# Side-chain swaps in a nanobody against an ATPase/histidine kinase/DNA gyrase B/HSP90 domain protein

The target, from Candidatus Giovannonibacteria: MKKILIIDDDRDFSRLLIGLLSKKYKIFAAYDGEEGLLKTNEIKPDLIILDLKMPKMNGIEFLKKIQTGNQTGELPIPILIVSNLDDTEKISEGIALGVRGYIIKSEENFLTIEQDIDRILL

The starting nanobody, numbered sequentially along its chain: QVQLQESGGGLVQAGGSLRLSCAASAANISKYLFGWYRQAPGKERAAAAAASPSGKSTAADSVKGRFTISRDNAKNTVYLQMNSLKPEDTAVYYCAAGDPRRPGPVYWGQGTQVTVSS

Predicted structure:
């Protein structure tokens, strides 16, 4: 079973994703970027779902720390950004750091989030 | 239904410059996120630069200071200016686009080859 790590300080959002995805995937959660780094090394997930706005270590800082060597935007694990609509500048920054894609937090996108994740993992 | 076509690739000596173009059709590009990606032989496709709808841009660390993404909304075209080229920059370059309100990017060009000789 493929492993997903959710890194998002919104505990209700993480709980909702776990409820939607746990039938197909093994889901782990972290609630800030520092916890996210520790769990990435411990779990070795197949996908990271990453919020960009978090306390302590934000998502862009997380991306910079997890990036290995001087590779041209390649990350060691597929990363999917999760953000609200007014973060398009940070989304473009994440793309340049090598993320696989992004999801804008909205009711419409939430209905299809499993399909988006399946396209990455399967 | 955005269609993207890259051009401007070719053979260039190390230290040289190239400007890639990505012509968009079927939709106005002013509201989209754009990225330039590259795929070297035997490697996975990786982002080189990205730009927001407002025009703020970011380059990957490996090309920072050398590559600049820009757009010309009147021509519905996005550019990648590549300066101080190195043999390591040899790759097929792709432009990609996505609507910032939906998961993306979803639209990709066919790619243009850039070869940097030493």

All structures here are modeled, so read every effect on binding as a prediction, not a measurement.

1. The mutant with Gly98Glu and Arg101Gly, both in CDR3, scores level with the parent. Glu98 leans more firmly on target Tyr102, but position 101 loses its backbone hydrogen bond to target Asn109. The nanobody also shifts, trading contacts at its Ala47 and Ala50 for new ones at Tyr37 and Arg45. Gains and losses may cancel, and the parent stays.

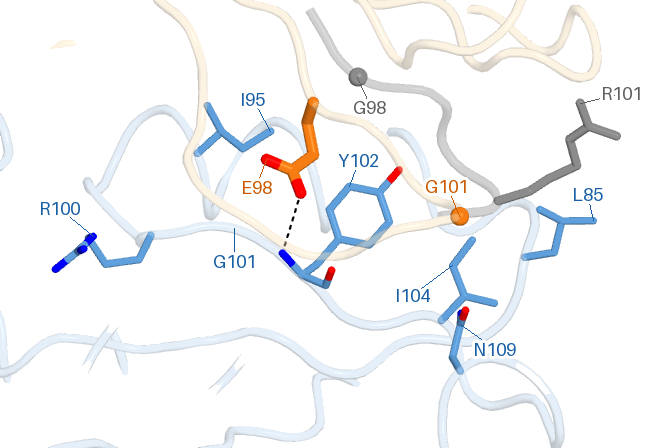
Gly98Glu and Arg101Gly near target Tyr102 and Asn109, with old side chains gray, new ones orange and target residues blue. Each close-up shows one of several predicted models, with close polar atoms joined by dashes; the discussion ignores those that don't recur across predictions.

2. With Pro103Gln and Gly104Lys in CDR3, predicted affinity falls sharply. In the parent, Pro103 rests against target Ile103 and Asp116, while Gly104 pairs backbones with target Tyr102. The mutant cannot be placed reliably. Proline and glycine favor particular backbone shapes, so replacing both may distort the loop.

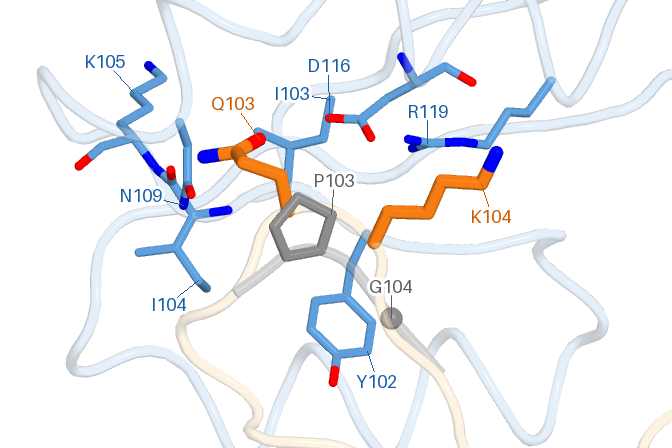
Pro103Gln and Gly104Lys, overlaid on the parent's pose, near target Tyr102, Ile103 and Asp116.

3. Leu33Ile in CDR1 and Pro100Leu in CDR3 together score above the parent. Position 33 moves from target Tyr102 to the helix residues Thr88, Ile91 and Ser92. Leu100 keeps proline's contact with target Thr88 and adds Leu85 and Ile104. Broader nonpolar contact plausibly helps, though neither swap can be credited alone. This mutant becomes the parent.

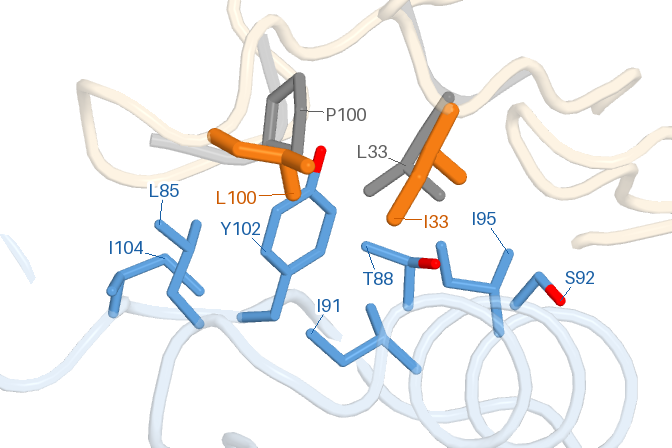
Leu33Ile and Pro100Leu with target Leu85, Thr88, Ile91, Ser92 and Ile104.

4. Predicted affinity falls with Thr58Ile in CDR2 and Arg102Ala in CDR3. Thr58 lies against target Glu93 and Ala96, whereas Arg102 only grazes target Asn109. The mutant's placement is too uncertain to show which swap is responsible, and both are dropped.

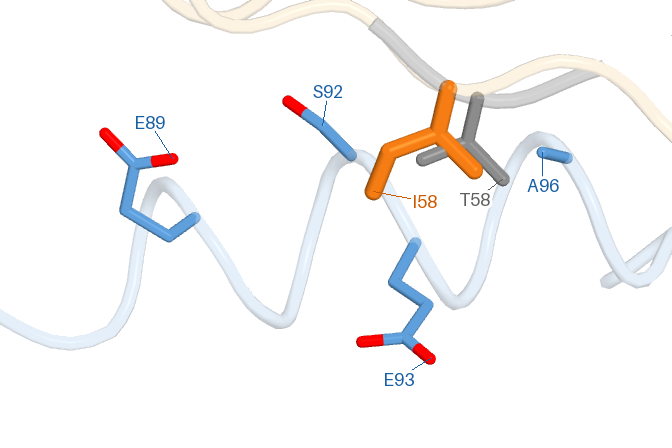
Thr58Ile beside target Glu93 and Ala96.

5. Lys56Arg in CDR2 and Arg101Lys in CDR3 leave predicted affinity essentially unchanged. Both preserve a positive charge and much the same contacts: position 56 still meets target Glu89, and 101 still brushes target Asn109. The nanobody's Ser52 gains a hydrogen bond to target Glu89, while its Ile33 leaves target Ser92. The parent is retained.

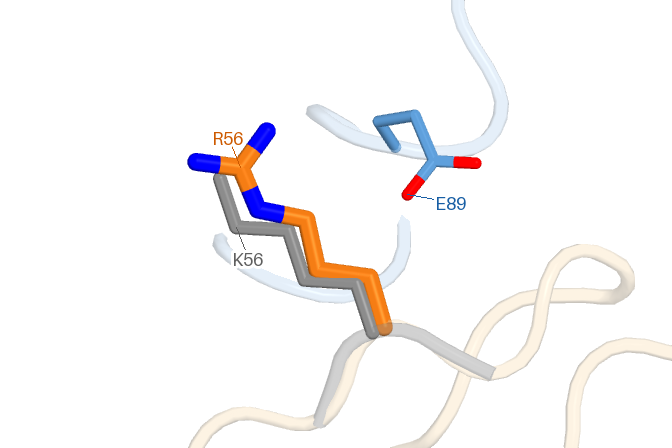
Lys56Arg next to target Glu89.

6. Pro105Phe, alone in CDR3, scores below the parent. Proline sits against target Tyr102, but the phenyl ring meets target Ile95 instead. A new hydrogen bond from nanobody Ser52 to target Glu89 does not compensate. Losing the tyrosine contact or proline's rigidity may outweigh the added hydrophobic surface.

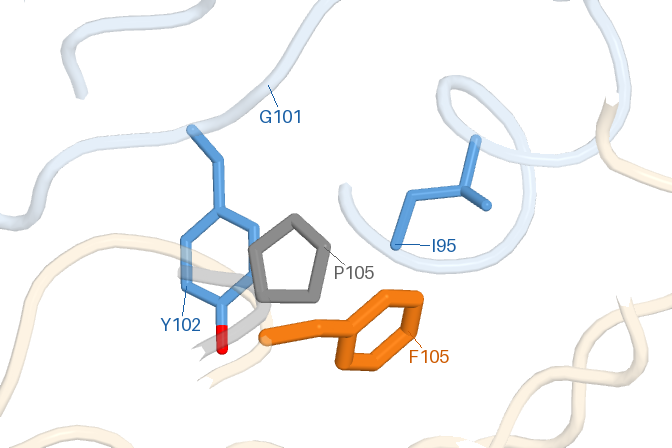
Pro105Phe near target Ile95 and Tyr102.

7. Ser57Ala in CDR2 and Gly98His in CDR3 raise predicted affinity. Position 57 has no lasting target contact in either form. Where glycine only skims target Tyr102, histidine hydrogen-bonds to it and presses against both its side and Ile95. Nanobody Ile33, Ala50 and Ser52 gain contacts with the helix, while Ala47, Pro103 and Gly104 each give one up. A ring spanning helix and strand is the likelier cause, though it is not tested alone. Both swaps carry forward.

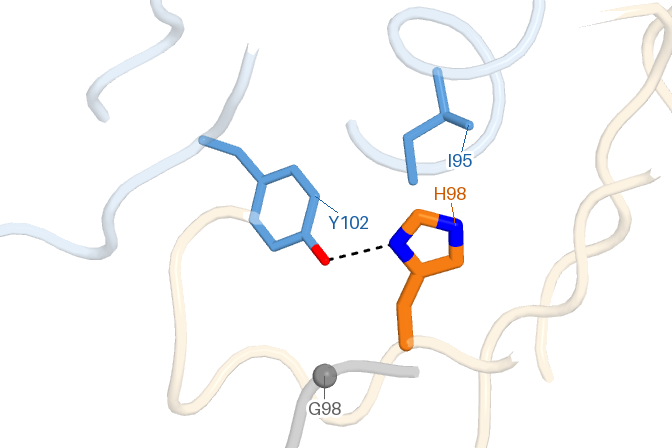
Gly98His with target Ile95 and Tyr102.

8. Combining Pro53Met and Ser54Gly in CDR2 with Leu100Val in CDR3 makes no appreciable difference to predicted affinity. Methionine sits more snugly than proline on target Thr88, but glycine forfeits serine's hydrogen bond to target Glu89. The shorter valine loses leucine's firm contact with target Ile91 and Tyr102. These contacts may be dispensable or offset one another, and the parent stays.

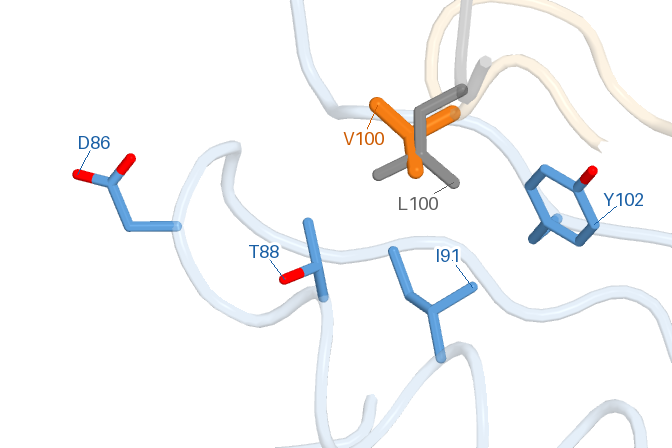
Leu100Val near target Thr88, Ile91 and Tyr102.

9. His98Ile and Pro105Phe, both in CDR3, score far below the parent. Isoleucine still touches target Ile95 and Tyr102 but cannot form histidine's hydrogen bond, and Phe105 merely skirts target Arg100 and Gly101. Nanobody Pro103 and Gly104 also lose their backbone bonds to Tyr102, suggesting that the loop slips from the strand. Pro105Phe is already unfavorable alone in mutant 6, so isoleucine's share is unclear.

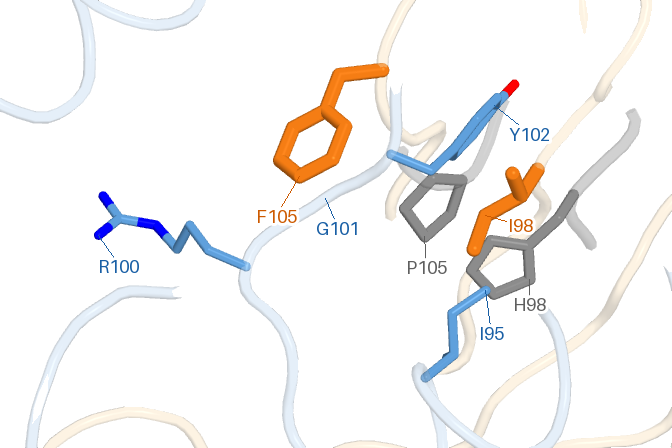
His98Ile and Pro105Phe near target Ile95, Arg100, Gly101 and Tyr102.

10. Predicted affinity drops steeply with Ala50Asp and Pro53Ala in CDR2. Ala50 nestles against target Ser92, Ile95 and Ala96, while Pro53 hardly reaches target Thr88. No dependable arrangement emerges for the mutant. Forcing a charge into alanine's close, largely nonpolar space is a plausible cause, although losing proline could contribute.

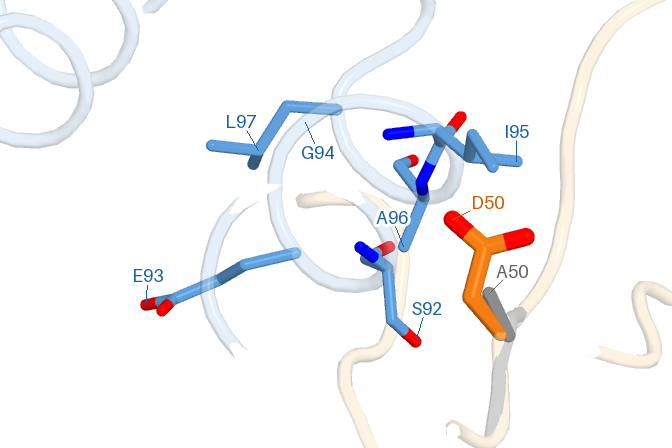
Ala50Asp, overlaid on the parent's pose, against target Ser92, Ile95 and Ala96.

11. The pair Ala59Leu in CDR2 and Leu100Asp in CDR3 scores far below the parent. Position 59 remains marginal to target Ala96. Aspartate abandons leucine's contacts with target Ile91 and Tyr102 and only brushes Asn109, while nanobody His98, Pro103 and Gly104 all lose hydrogen bonds to Tyr102. A carboxylate probably suits this hydrophobic patch poorly and unsettles the loop.

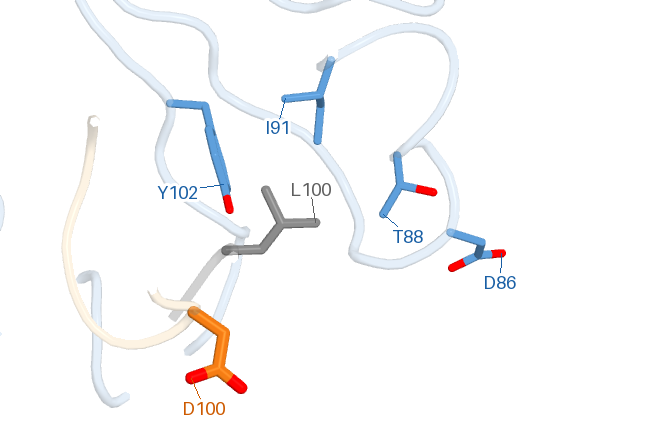
Leu100Asp near target Thr88, Ile91 and Tyr102.

12. With the single CDR2 swap Thr58Phe, predicted affinity rises. Threonine touches target Glu93 and Ala96, whereas the ring lies across Glu89, Ser92 and Glu93. Even glutamates offer nonpolar carbon stems, which a flat ring may cover well. Nanobody Pro103 regains target Ile103, and the improvement comes despite His98 and Gly104 losing hydrogen bonds to target Tyr102. This is the new parent.

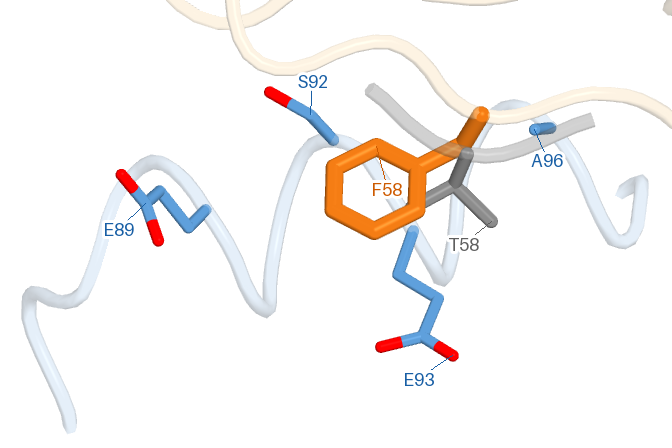
Thr58Phe along target Glu89, Ser92, Glu93 and Ala96.

13. Ser54His and Ala59Trp in CDR2 lower predicted affinity. Histidine gives up serine's hydrogen bond to target Glu89, and tryptophan engages target Ala96 no better than alanine does. Nanobody Pro103 also leaves target Ile103. Mutant 8 tolerates losing the serine bond, so that alone is a weak explanation; the extra bulk brings no new contact.

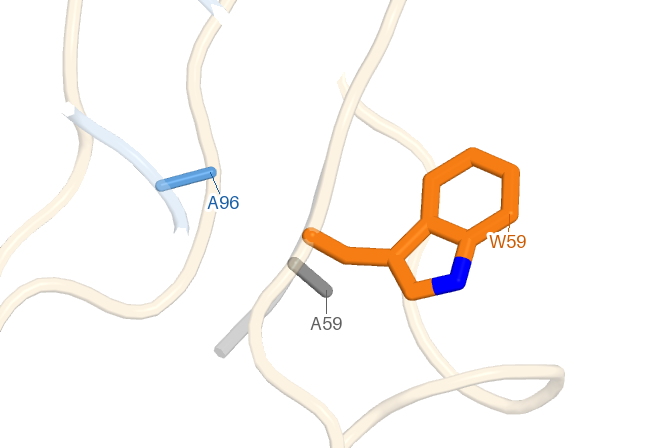
Ala59Trp near target Ala96.

14. A mutant carrying Phe58Pro and Ala59His in CDR2 scores far below the parent. Neither new residue stays in touch with the target, so the ring's coverage of Glu89, Ser92 and Glu93 disappears. Nanobody Ile33 also loses target Thr88. Besides removing contacts, proline may bend the nanobody's strand here.

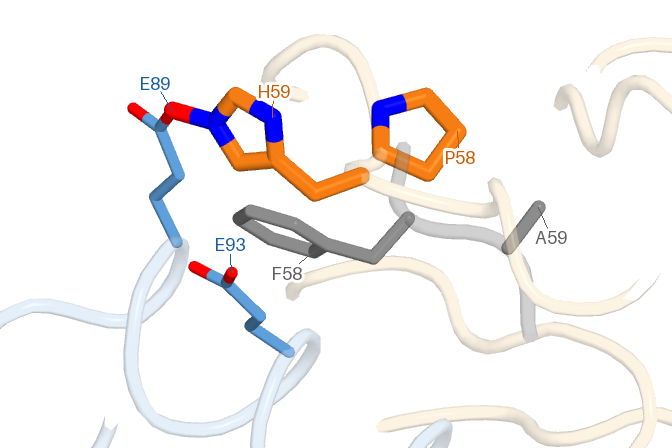
Phe58Pro and Ala59His near target Glu89 and Glu93, with the parent overlaid on the mutant's pose.

15. Predicted affinity falls when Phe58Gln is made alone in CDR2. Glutamine reaches target Ser92 and Glu93 but misses Glu89, and nanobody Ala50 loses target Ala96. Together with mutant 12, this suggests that a broad nonpolar face suits the site better than a flexible polar chain. Phe58 stays.

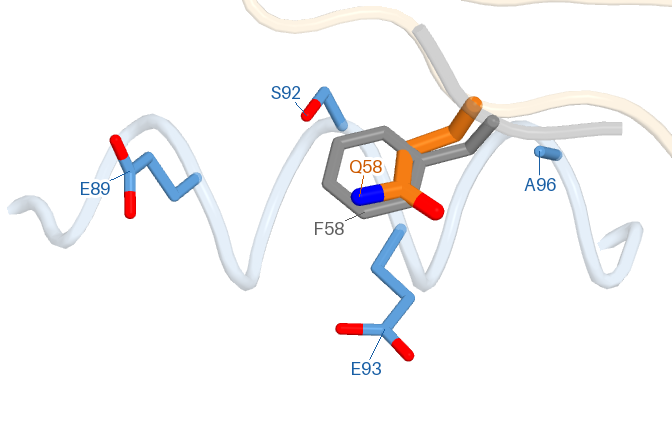
Phe58Gln beside target Glu89, Ser92, Glu93 and Ala96.

16. Ser54Tyr in CDR2, with Leu100Gly and Arg101His in CDR3, scores above the parent. Tyr54 loses the bond to target Glu89 and finds no stable partner. Position 100 trades side-chain contact with target Ile91 for backbone hydrogen bonds to Tyr102, Ile104 and Asn109. His101 bonds to target Asn109, which arginine only grazes, and nanobody Arg102 gains a salt bridge to target Asp116. Glycine may let the loop settle closer to the strand, though the swaps are not separated. All three are kept.

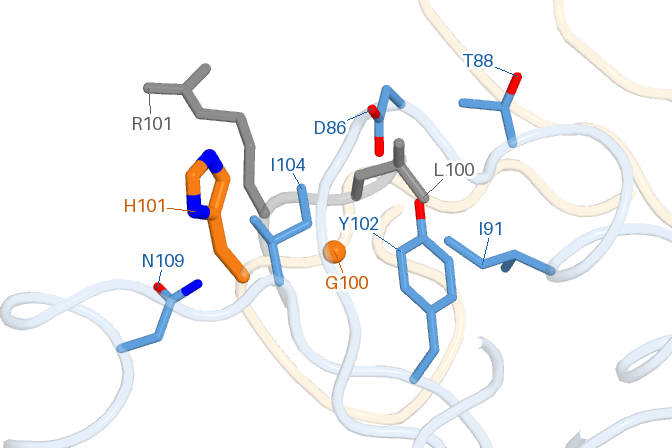
Leu100Gly and Arg101His with target Ile91, Tyr102, Ile104 and Asn109.

17. Ser52Phe in CDR2 and Pro103Ala in CDR3 send predicted affinity far down, leaving no trustworthy model of the complex. Ser52 fits against target Glu89 with a backbone hydrogen bond to Ser92, perhaps leaving no room for a ring. Pro103 touches target Leu80, Ile103 and Asp116 and pairs backbones with Tyr102. Either swap could dislodge an anchor.

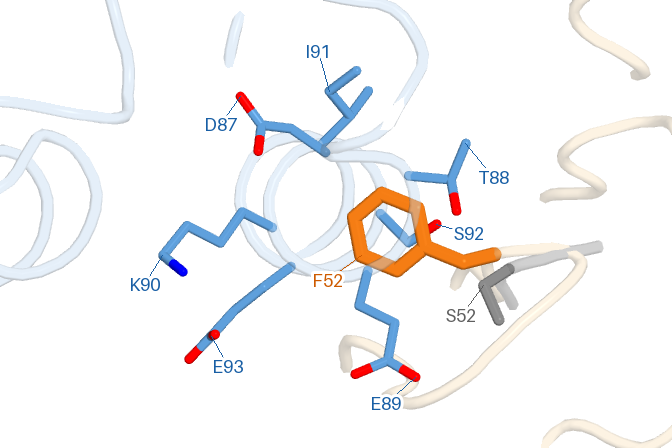
Ser52Phe, overlaid on the parent's pose, against target Thr88, Glu89 and Ser92.

18. Lys56Tyr and Phe58Thr in CDR2, plus Arg102His in CDR3, score below the parent. Tyr56 keeps target Glu89, adds Ser92 and hydrogen-bonds to Glu93, but Thr58 only skims the helix that phenylalanine covers. His102 reduces the salt bridge with target Asp116 to a hydrogen bond, while relieving the like-charge approach to target Arg119. The lost ring and ion pair probably outweigh the gains.

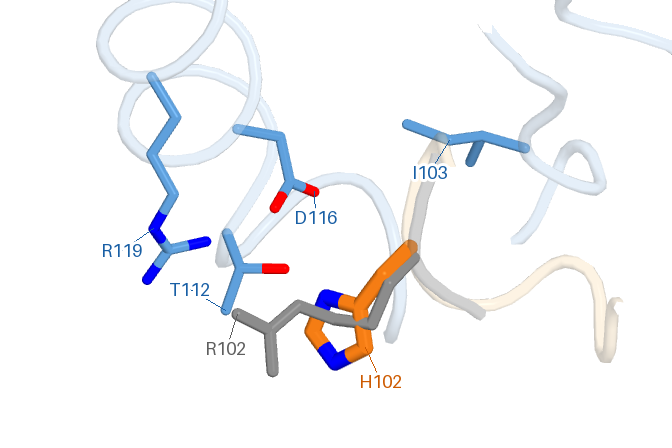
Arg102His near target Asp116 and Arg119.

The best design is mutant 16, which scores far above the start and has a confidently predicted interface. It carries Leu33Ile, Ser54Tyr, Ser57Ala, Thr58Phe, Gly98His, Pro100Gly and Arg101His.

Its sequence: QVQLQESGGGLVQAGGSLRLSCAASAANISKYIFGWYRQAPGKERAAAAAASPYGKAFAADSVKGRFTISRDNAKNTVYLQMNSLKPEDTAVYYCAAHDGHRPGPVYWGQGTQVTVSS

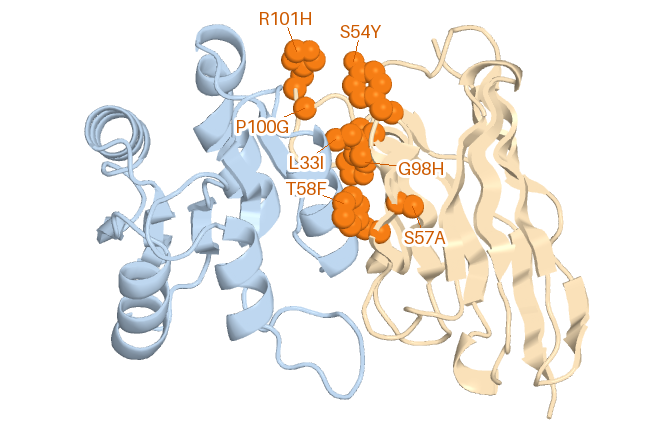
The final complex, with the target pale blue, the nanobody pale orange and side chains that differ from the start as orange spheres.

The predictions favor a binder that grips two neighboring features of this target. Along the helix from Thr88 to Ala96, they favor a branched hydrophobic residue at nanobody position 33, small residues at 50 and 52, and an aromatic ring at 58, the one gain shown by a single swap. Histidine at 98 links target Ile95 to Tyr102.

Along the target strand from Tyr102 to Ile104, the best model relies on backbone hydrogen bonds from nanobody Gly100 and Pro103. Beside them, His101 bonds to target Asn109 and Arg102 pairs with target Asp116. Nanobody positions 54 and 57 end up making no steady contact.

The predictions argue against phenylalanine at nanobody position 105 and glutamine at 58. On weaker evidence from combined swaps, they also disfavor negative charge at 50 or 100, bulk at 52 or 59, proline at 58, and replacing Pro103 or Gly104.